Minibinder variants against oxidized purine nucleoside triphosphate hydrolase

The target is oxidized purine nucleoside triphosphate hydrolase from Pancrustacea.

Target sequence: MNRKVLTLVLIRKLNEVLLGYKKRGFGVNKWNGFGGKVEAKEGIYEAAARELREECGLVVLPVNLEKIGLINFEFVGDPLILEVHVFTSTKYEGHPFETEEMLPKWFHVTDIPFDDMWVDDKLWFPLFLSGKKFKGYFLFQGHDVILKHNLENITCF

Starting binder: GSMTKEQKARVQEYIDRIDRAVKQVRELVKKKPSPEAYELLDLAEGTQKKMREIKAEGGAKGLDRFSYKFYYVIMVEEKYEALR

This is the structural model for those sequences.
């Protein structure tokens, strides 16, 4: 059983969330948070901060990242499990800018483009937006169909 | 697709709830102004607009008992109770 550990960062400002339009690679042409693979010699919080900076230029100290979710993804026919650590912060420096990977944009929380995002996001974003912590599991068939899922509110990790 | 009778009733229920919440939050802002109250007003009014757009469009896509669109109304109500 192969497991890949990834990060996902959702930056908040008032009633807005920062998303990036993925310009290439896995998930291209979808809006998402900022993140990627945790590398062998870094901690998960460090990886989250690094990927945020690489993808949109924002700087968040690892101590200012709040872990809000842990989601496991599986895809039918693929033994790989994606273990995604979800973070948020309101304490960032800089202004987001376009990179090779992402075109960042602020969205009011009532205008989040769920139809142009991974289909699981609309199921757990309400927990995130309400300030709740959660654990999740999603089994995908392809990129657009959830065969089954589970979401559980938790108080701490 | 078009909304079923049950879906239309549920949309109207949530419109009635958000309309009431907007009035409550406007009063909260008058009586107890705070950054949090103004932020909640922005959220409440945005949610109200979104719910009315859903009704006007007549689309049923993604509507269920606790779809993310209805969850915003619940979130406004919960935040109001915390601030009042």
């Amino acid at each position: 059983m192969n497991r890949k550990v990834l990060t996902l960062v959702l930056i908040r400002k008032l009633n807005e969330v920062l998303l990036g339009y993925k310009k290439r690679g896995f998930g291209v042409n979808k809006w998402n948070g900022f993140g990627g693979k945790v590398e062998a010699k870094e901690g998960i919080y460090e990886a989250a901060a690094r990927e945020l900076r690489e993808e949109c230029g924002l700087v968040v100290l690892p101590v200012n990242l709040e872990k809000i979710g842990l989601i496991n993804f599986e895809f039918v026919g693929d033994p790989l499990i994606l273990e995604v650590h979800v973070f948020t912060s309101t304490k960032y420096e800089g202004h987001p800018f376009e990179t090779e990977e992402m075109l960042p944009k602020w969205f009011h929380v009532t205008d989040i483009p769920f139809d142009d995002m991974w289909v699981d996001d609309k199921l757990w974003f309400p927990l995130f937006l309400s300030g709740k912590k959660f654990k999740g599991y999603f089994l995908f068939q392809g990129h657009d169909v959830i065969l089954k899922h589970n979401l559980e509110n938790i108080t701490c990790f | 697709g078009s909304m079923t009778k049950e879906q239309k009733a549920r949309v109207q229920e949530y419109i009635d709830r958000i309309d009431r919440a907007v009035k409550q939050v406007r009063e909260l802002v008058k009586k107890k102004p705070s950054p949090e109250a103004y932020e909640l007003l922005d959220l409440a009014e945005g949610t109200q607009k979104k719910m009315r757009e859903i009704k006007a469009e007549g689309g049923a896509k993604g509507l269920d008992r606790f779809s993310y669109k209805f969850y915003y109304v619940i979130m406004v109500e919960e935040k109001y109770e915390a601030l009042r």

All structures and outcomes here are computed predictions, with binding judged from a modelled interface rather than measured.

1. K50Q+Y71K weakens the modelled interaction relative to the starting design, which remains the incumbent. In that design, binder Lys50 on helix 2 forms a salt bridge with target Asp111, while Tyr71 on helix 3 lies against target Pro126 and Ser130 and hydrogen-bonds to the serine. The variant has no reliable pose. Glutamine cannot supply the salt bridge's positive charge, but either replacement could be responsible.

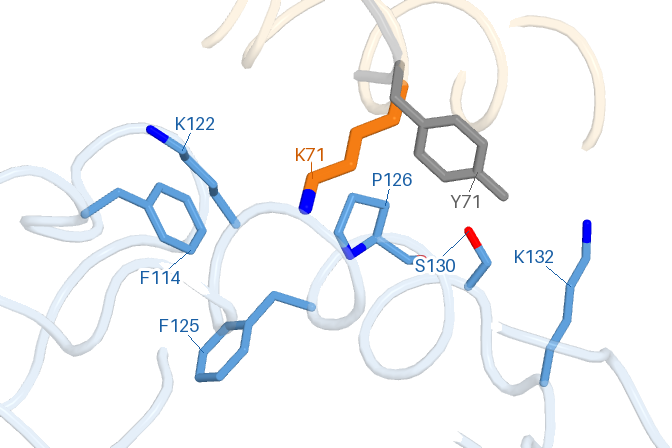
Y71K, overlaid on the incumbent's pose near target Phe114, Lys122, Phe125, Pro126, Ser130 and Lys132, with the old side chain gray, the new one orange and target residues blue. Here and below, any dashes link polar atoms that lie close in one sampled model; only those that persist from model to model count as bonds in the text.

2. With E39H+Y71M, predicted affinity decreases. Binder Glu39, on helix 2, rests against target Leu14 and Asn15 and makes a backbone hydrogen bond to Asn15. Methionine at 71 stays hydrophobic but lacks the tyrosine's ring and hydroxyl. The variant's placement is too uncertain to show what either new side chain does.

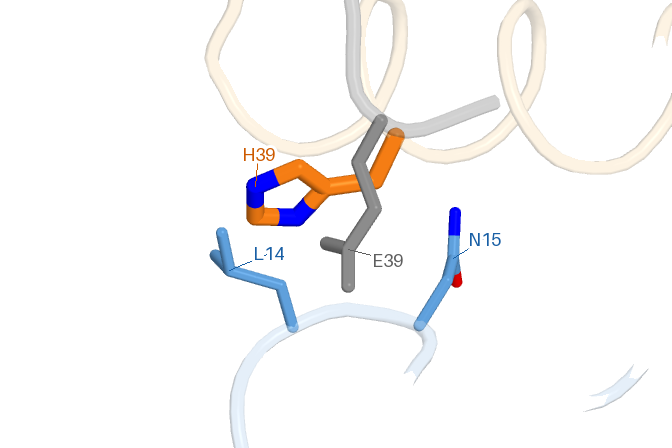
E39H beside target Leu14 and Asn15.

3. Y68I+M75V lowers predicted affinity. On the incumbent's helix 3, Tyr68 meets target Phe114 and Lys122, and Met75 meets target Leu129 and Ser130. Both new side chains are shorter and branch near the backbone, so they may fall short of these surfaces, though no dependable pose confirms this.

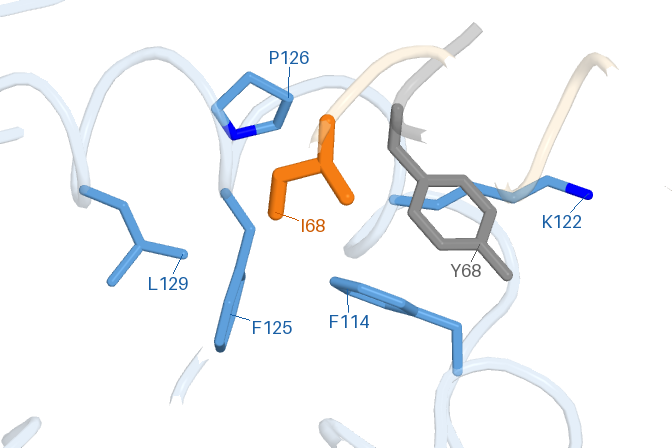
Y68I with target Phe114, Lys122, Phe125, Pro126 and Leu129.

4. D42Q+L43S+K61R makes the modelled interaction much weaker. On binder helix 2, Asp42 hydrogen-bonds to target Asn15 and His108, and Leu43 grazes target Asn15, Val109 and Thr110. Binder Lys61 has no consistent partner. The variant cannot be placed reliably, but the old contacts make the helix 2 replacements the likelier causes.

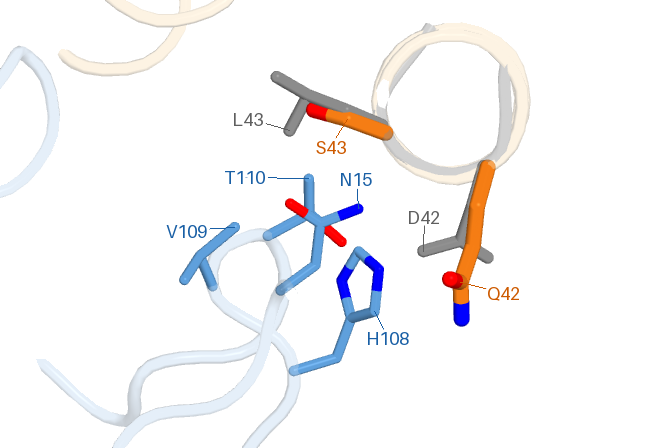
L43S and D42Q, overlaid on the incumbent's pose, with target Asn15, His108, Val109 and Thr110.

5. For G46L+Y71T+Y72F, predicted affinity falls. Binder Tyr72, on helix 3, sits against target Val109, Thr110 and Leu129 and hydrogen-bonds to the Val109 backbone. Phenylalanine keeps the ring but has no hydroxyl for that bond. Leucine may also crowd target Thr110, which binder Gly46 only brushes. Without a credible pose, neither explanation can be checked.

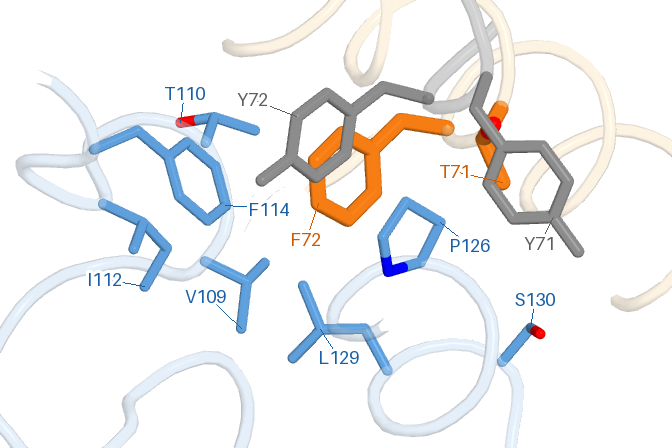
Y72F and Y71T among target Val109, Thr110, Ile112, Phe114, Pro126, Leu129 and Ser130.

6. T47G+Y71L gives a weaker modelled interaction. Binder Thr47 has only marginal contact with target Thr110, but glycine could destabilize helix 2. Leucine's side chain cannot reproduce binder Tyr71's hydrogen bond to target Ser130. The new contacts are unresolved, and the cause stays open.

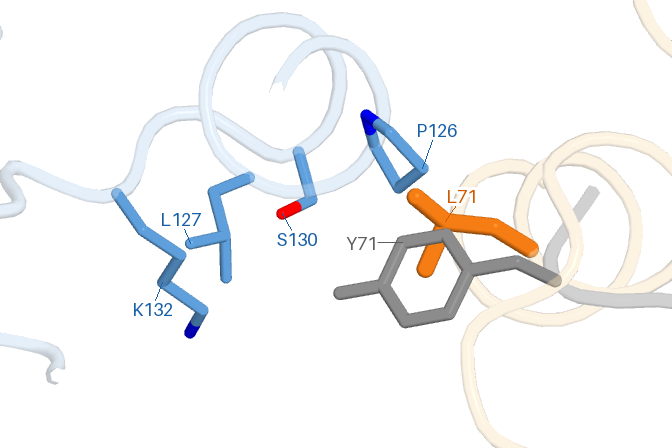
Y71L near target Pro126, Leu127, Ser130 and Lys132.

7. Under L43Y+K50Q+Y72M, predicted affinity decreases sharply. The binder gives up the charge that pairs with target Asp111 and the hydroxyl that bonds to target Val109, while adding a bulky ring at 43. No trustworthy pose emerges, and all three replacements could contribute.

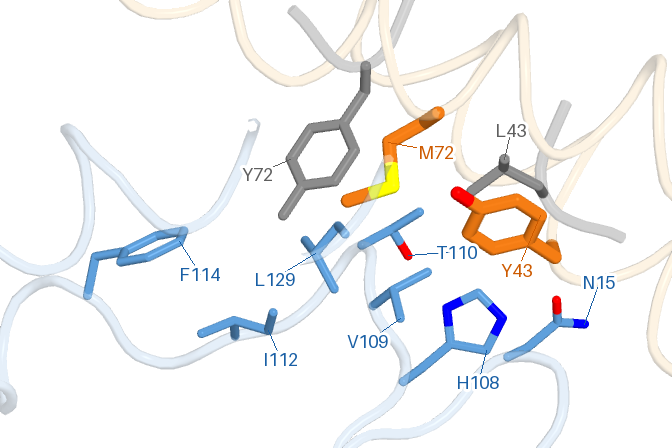
Y72M and L43Y with target Asn15, His108, Val109, Thr110, Ile112, Phe114 and Leu129.

8. D42L+M75Q greatly weakens the modelled interaction, so the starting design is still the incumbent. Leucine's side chain cannot take over binder Asp42's hydrogen bonds to target Asn15 and His108, and glutamine puts a polar amide where methionine met target Leu129. Both sites plausibly become chemically mismatched, although the variant's position is uncertain.

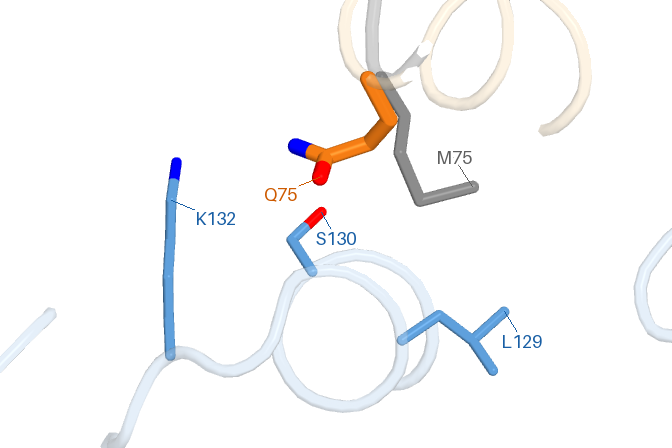
M75Q, overlaid on the incumbent's pose, with target Leu129, Ser130 and Lys132.

9. E39V+Y71E increases predicted affinity and becomes the incumbent. Binder Val39 keeps the backbone hydrogen bond to target Asn15 but loses the packing against Leu14 and Asn15. Binder Glu71 still meets target Pro126 and no longer engages Ser130. Losing contacts does not explain the gain. It does suggest that the tyrosine is dispensable, so earlier losses involving position 71 may reflect the accompanying replacements or the particular side chains tried.

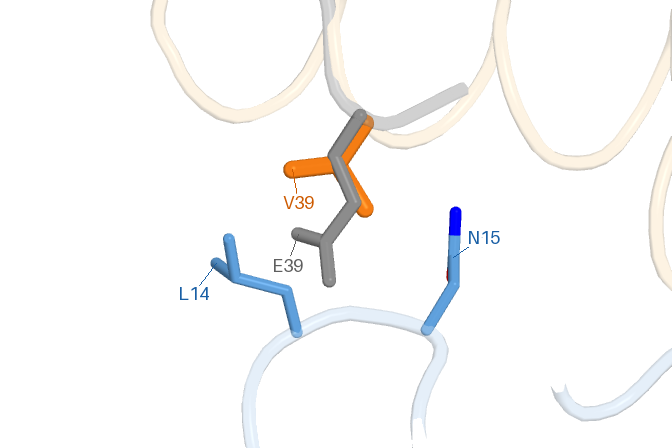
E39V beside target Leu14 and Asn15.

10. With I15V+G46A, the modelled interaction gets stronger, and both replacements carry forward. Binder Ala46 now nestles against target Thr110, which glycine hardly reached. Its methyl group probably fills a small gap, and alanine also favors a helix more than glycine does. Binder position 15, on helix 1, has no lasting target contact before or after, though an indirect effect cannot be excluded.

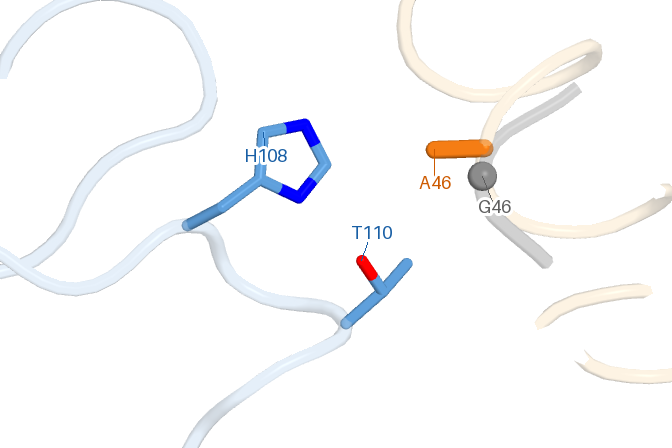
G46A next to target His108 and Thr110.

11. A46P+M75W decreases predicted affinity and is dropped. Binder Pro46 reaches target His108 as well as Thr110, and Trp75 adds target Val109 to Leu129 and Ser130. Binder Asp42 also gains a backbone hydrogen bond to target His108. These extra contacts do not account for the decrease. Proline may strain helix 2, since it lacks the amide hydrogen that helices use, or tryptophan may be too bulky.

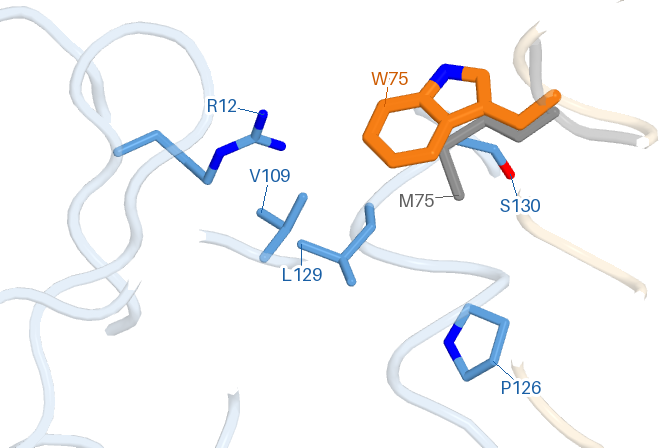
M75W among target Arg12, Val109, Pro126, Leu129 and Ser130.

12. M3Y+P35E strengthens the modelled interaction, giving a new incumbent. Binder position 3, in a loop, has no stable target contact as either residue. Binder Glu35 skims target Leu14, where proline had no regular contact, and Tyr68 regains its packing against target Lys122. Removing proline may let helix 2 settle differently, but the two replacements are not tested apart.

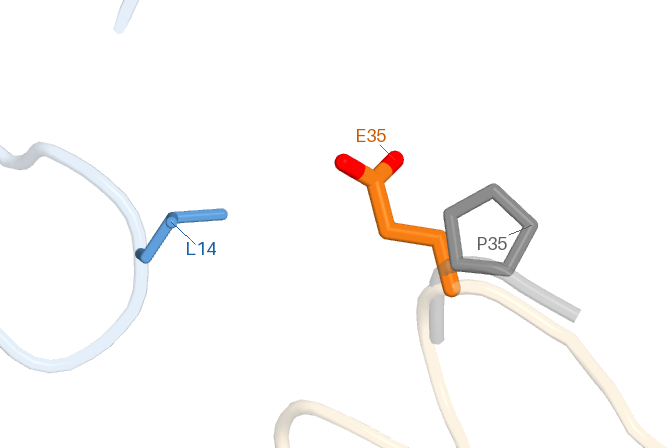
P35E near target Leu14.

13. V39E+L43V brings a large decrease in predicted affinity. Binder Glu39 recovers contact with target Leu14 and keeps its backbone bond to Asn15. Val43 presses on target Asn15, replacing leucine's light spread across Asn15, Val109 and Thr110. Elsewhere, binder Lys79 gains a hydrogen bond to the target Leu129 backbone, while Lys50 stops packing against target Thr110. Shortening residue 43 may shift helix 2, though undoing half of variant 9 could also matter.

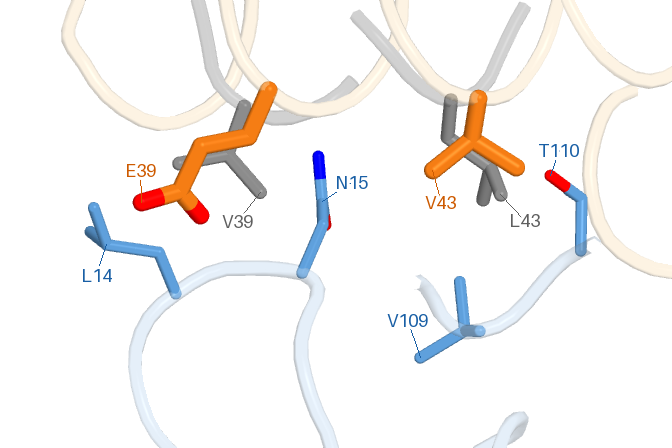
L43V and V39E with target Leu14, Asn15, Val109 and Thr110.

14. After L43E+R65Y, the modelled interaction is far weaker. The incumbent's Arg65, on helix 3, forms a salt bridge with target Asp115 that tyrosine cannot make. Glutamate at 43 would bring a charge near hydrophobic target Val109. Both are plausible costs, but the variant has no dependable pose to inspect.

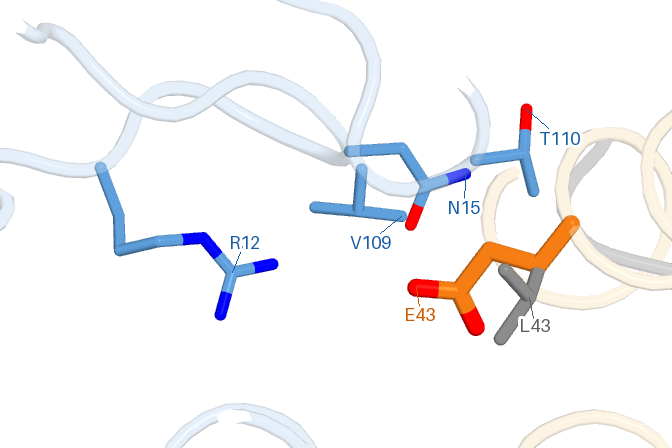
L43E, overlaid on the incumbent's pose, with target Arg12, Asn15, Val109 and Thr110.

15. E35K+Y68E lowers predicted affinity substantially. Binder Lys35 brushes target Leu14 just as glutamate did. Binder Glu68 keeps contact with target Phe114 but loses tyrosine's packing against Lys122, despite their opposite charges. This patch seems to prefer a broad aromatic surface, although the charge reversal at 35 may contribute.

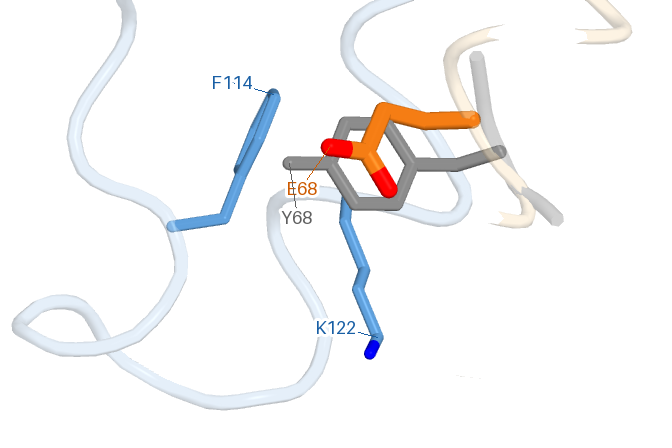
Y68E beside target Phe114 and Lys122.

16. With F70K+M75I, predicted affinity increases, and the variant takes over as incumbent. Binder Ile75 keeps methionine's contacts with target Leu129 and Ser130 and also reaches Pro126. Binder Asp64 gains a salt bridge with target Lys122 while nearing the like-charged Asp115. Neither residue at binder position 70 engages the target consistently. Isoleucine may offer a suitable size between valine and tryptophan, but none of these is tested alone.

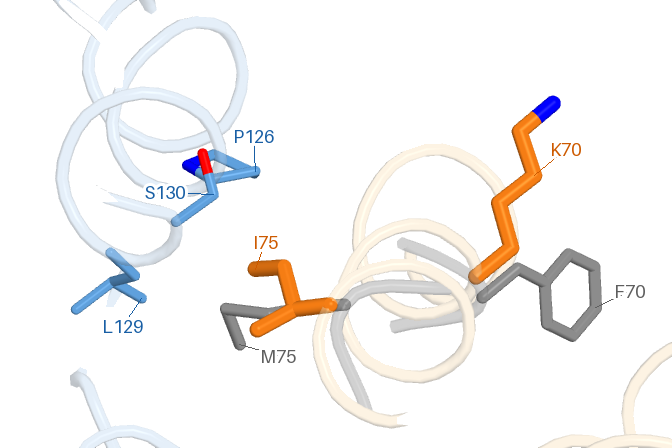
M75I and F70K with target Pro126, Leu129 and Ser130.

17. Q7E+K23A+I54V makes the modelled interaction stronger, and all three are kept. Binder positions 7 and 23 lie on helix 1 and position 54 on helix 2. None holds a target contact before or after, so contacts leave the gain unexplained. Changes in the binder's internal packing or net charge are possible reasons.

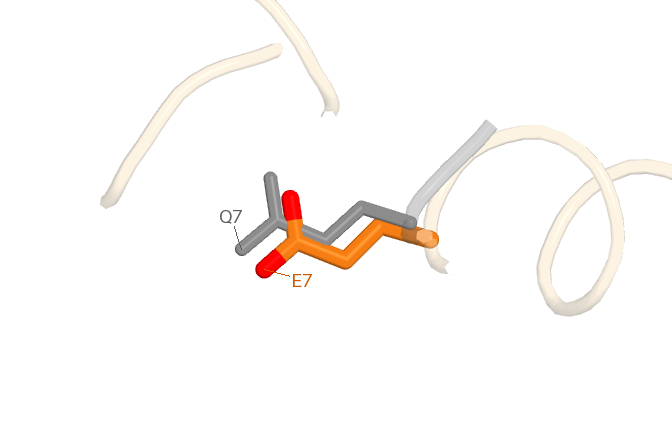
Q7E, with no target residue close enough to be drawn.

18. For L43F+E78I, predicted affinity drops steeply, and the incumbent stands. Binder Phe43 lies more firmly against target Val109 and Thr110 than leucine did, but binder Tyr72 loses its packing against Val109, suggesting that the rings compete for space. On helix 3, Ile78 loses glutamate's salt bridge with target Lys132 and finds no new partner. Either loss could dominate.

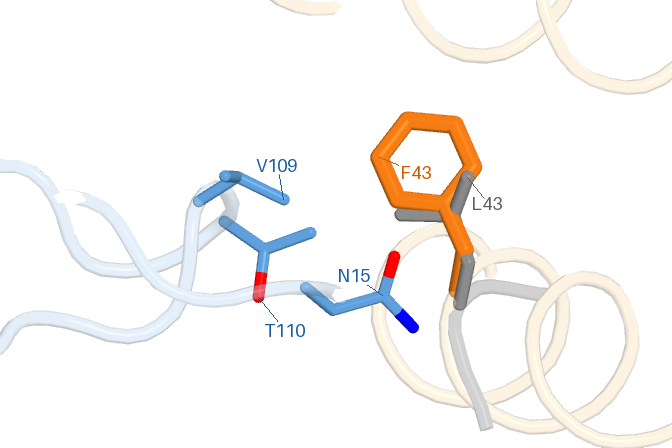
L43F near target Asn15, Val109 and Thr110.

The best design is variant 17, whose predicted affinity is far above that of the starting binder. It carries M3Y+Q7E+I15V+K23A+P35E+E39V+G46A+I54V+F70K+Y71E+M75I.

Final binder: GSYTKEEKARVQEYVDRIDRAVAQVRELVKKKPSEEAYVLLDLAEATQKKMREVKAEGGAKGLDRFSYKKEYVIIVEEKYEALR

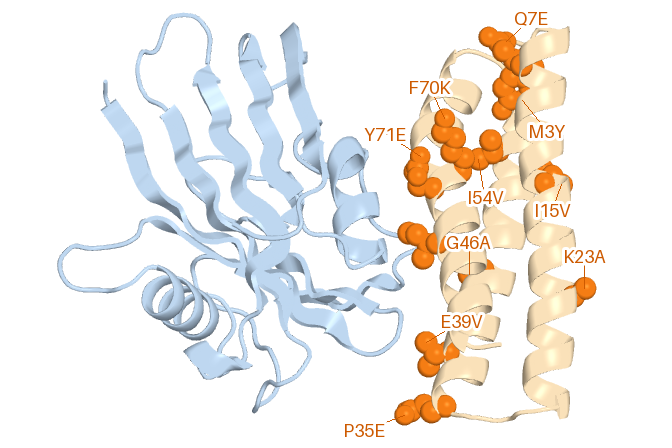
The whole final complex, with the target pale blue, the binder pale orange and side chains that differ from the start as orange spheres.

The predictions favor a binder that meets this target with helices 2 and 3. Because every variant combines replacements, the preferences at single positions are inferences.

On helix 2, they favor Asp42 for hydrogen bonds to target Asn15 and His108, a small Ala46 against target Thr110, and a positive Lys50 that lies on Thr110 and pairs with Asp111. Valine suffices at binder position 39, where the bond to target Asn15 is a backbone one. Binder Leu43 looks worth keeping despite its light contacts, since every variant replacing it is predicted to bind much more weakly.

On helix 3, they favor an aromatic Tyr68 against target Phe114 and Lys122, and Tyr72 with its ring against target Val109, Thr110 and Leu129 and its hydroxyl bonded to the Val109 backbone. A medium-sized hydrophobic Ile75 covers target Leu129 and Ser130, its Pro126 contact no longer evident in the final complex. Glutamate serves at 71, against target Pro126. Around these, binder Asp64, Arg65 and Glu78 pair with target Lys122, Asp115 and Lys132 respectively, and binder Lys69 hydrogen-bonds to the target Thr110 backbone.

The predictions disfavor variants that remove the charges at binder positions 42, 50, 65 or 78, replace Tyr68 or Tyr72, put leucine or proline at 46, or make 75 small, polar or very bulky. Extra contacts alone do not ensure a stronger modelled interaction.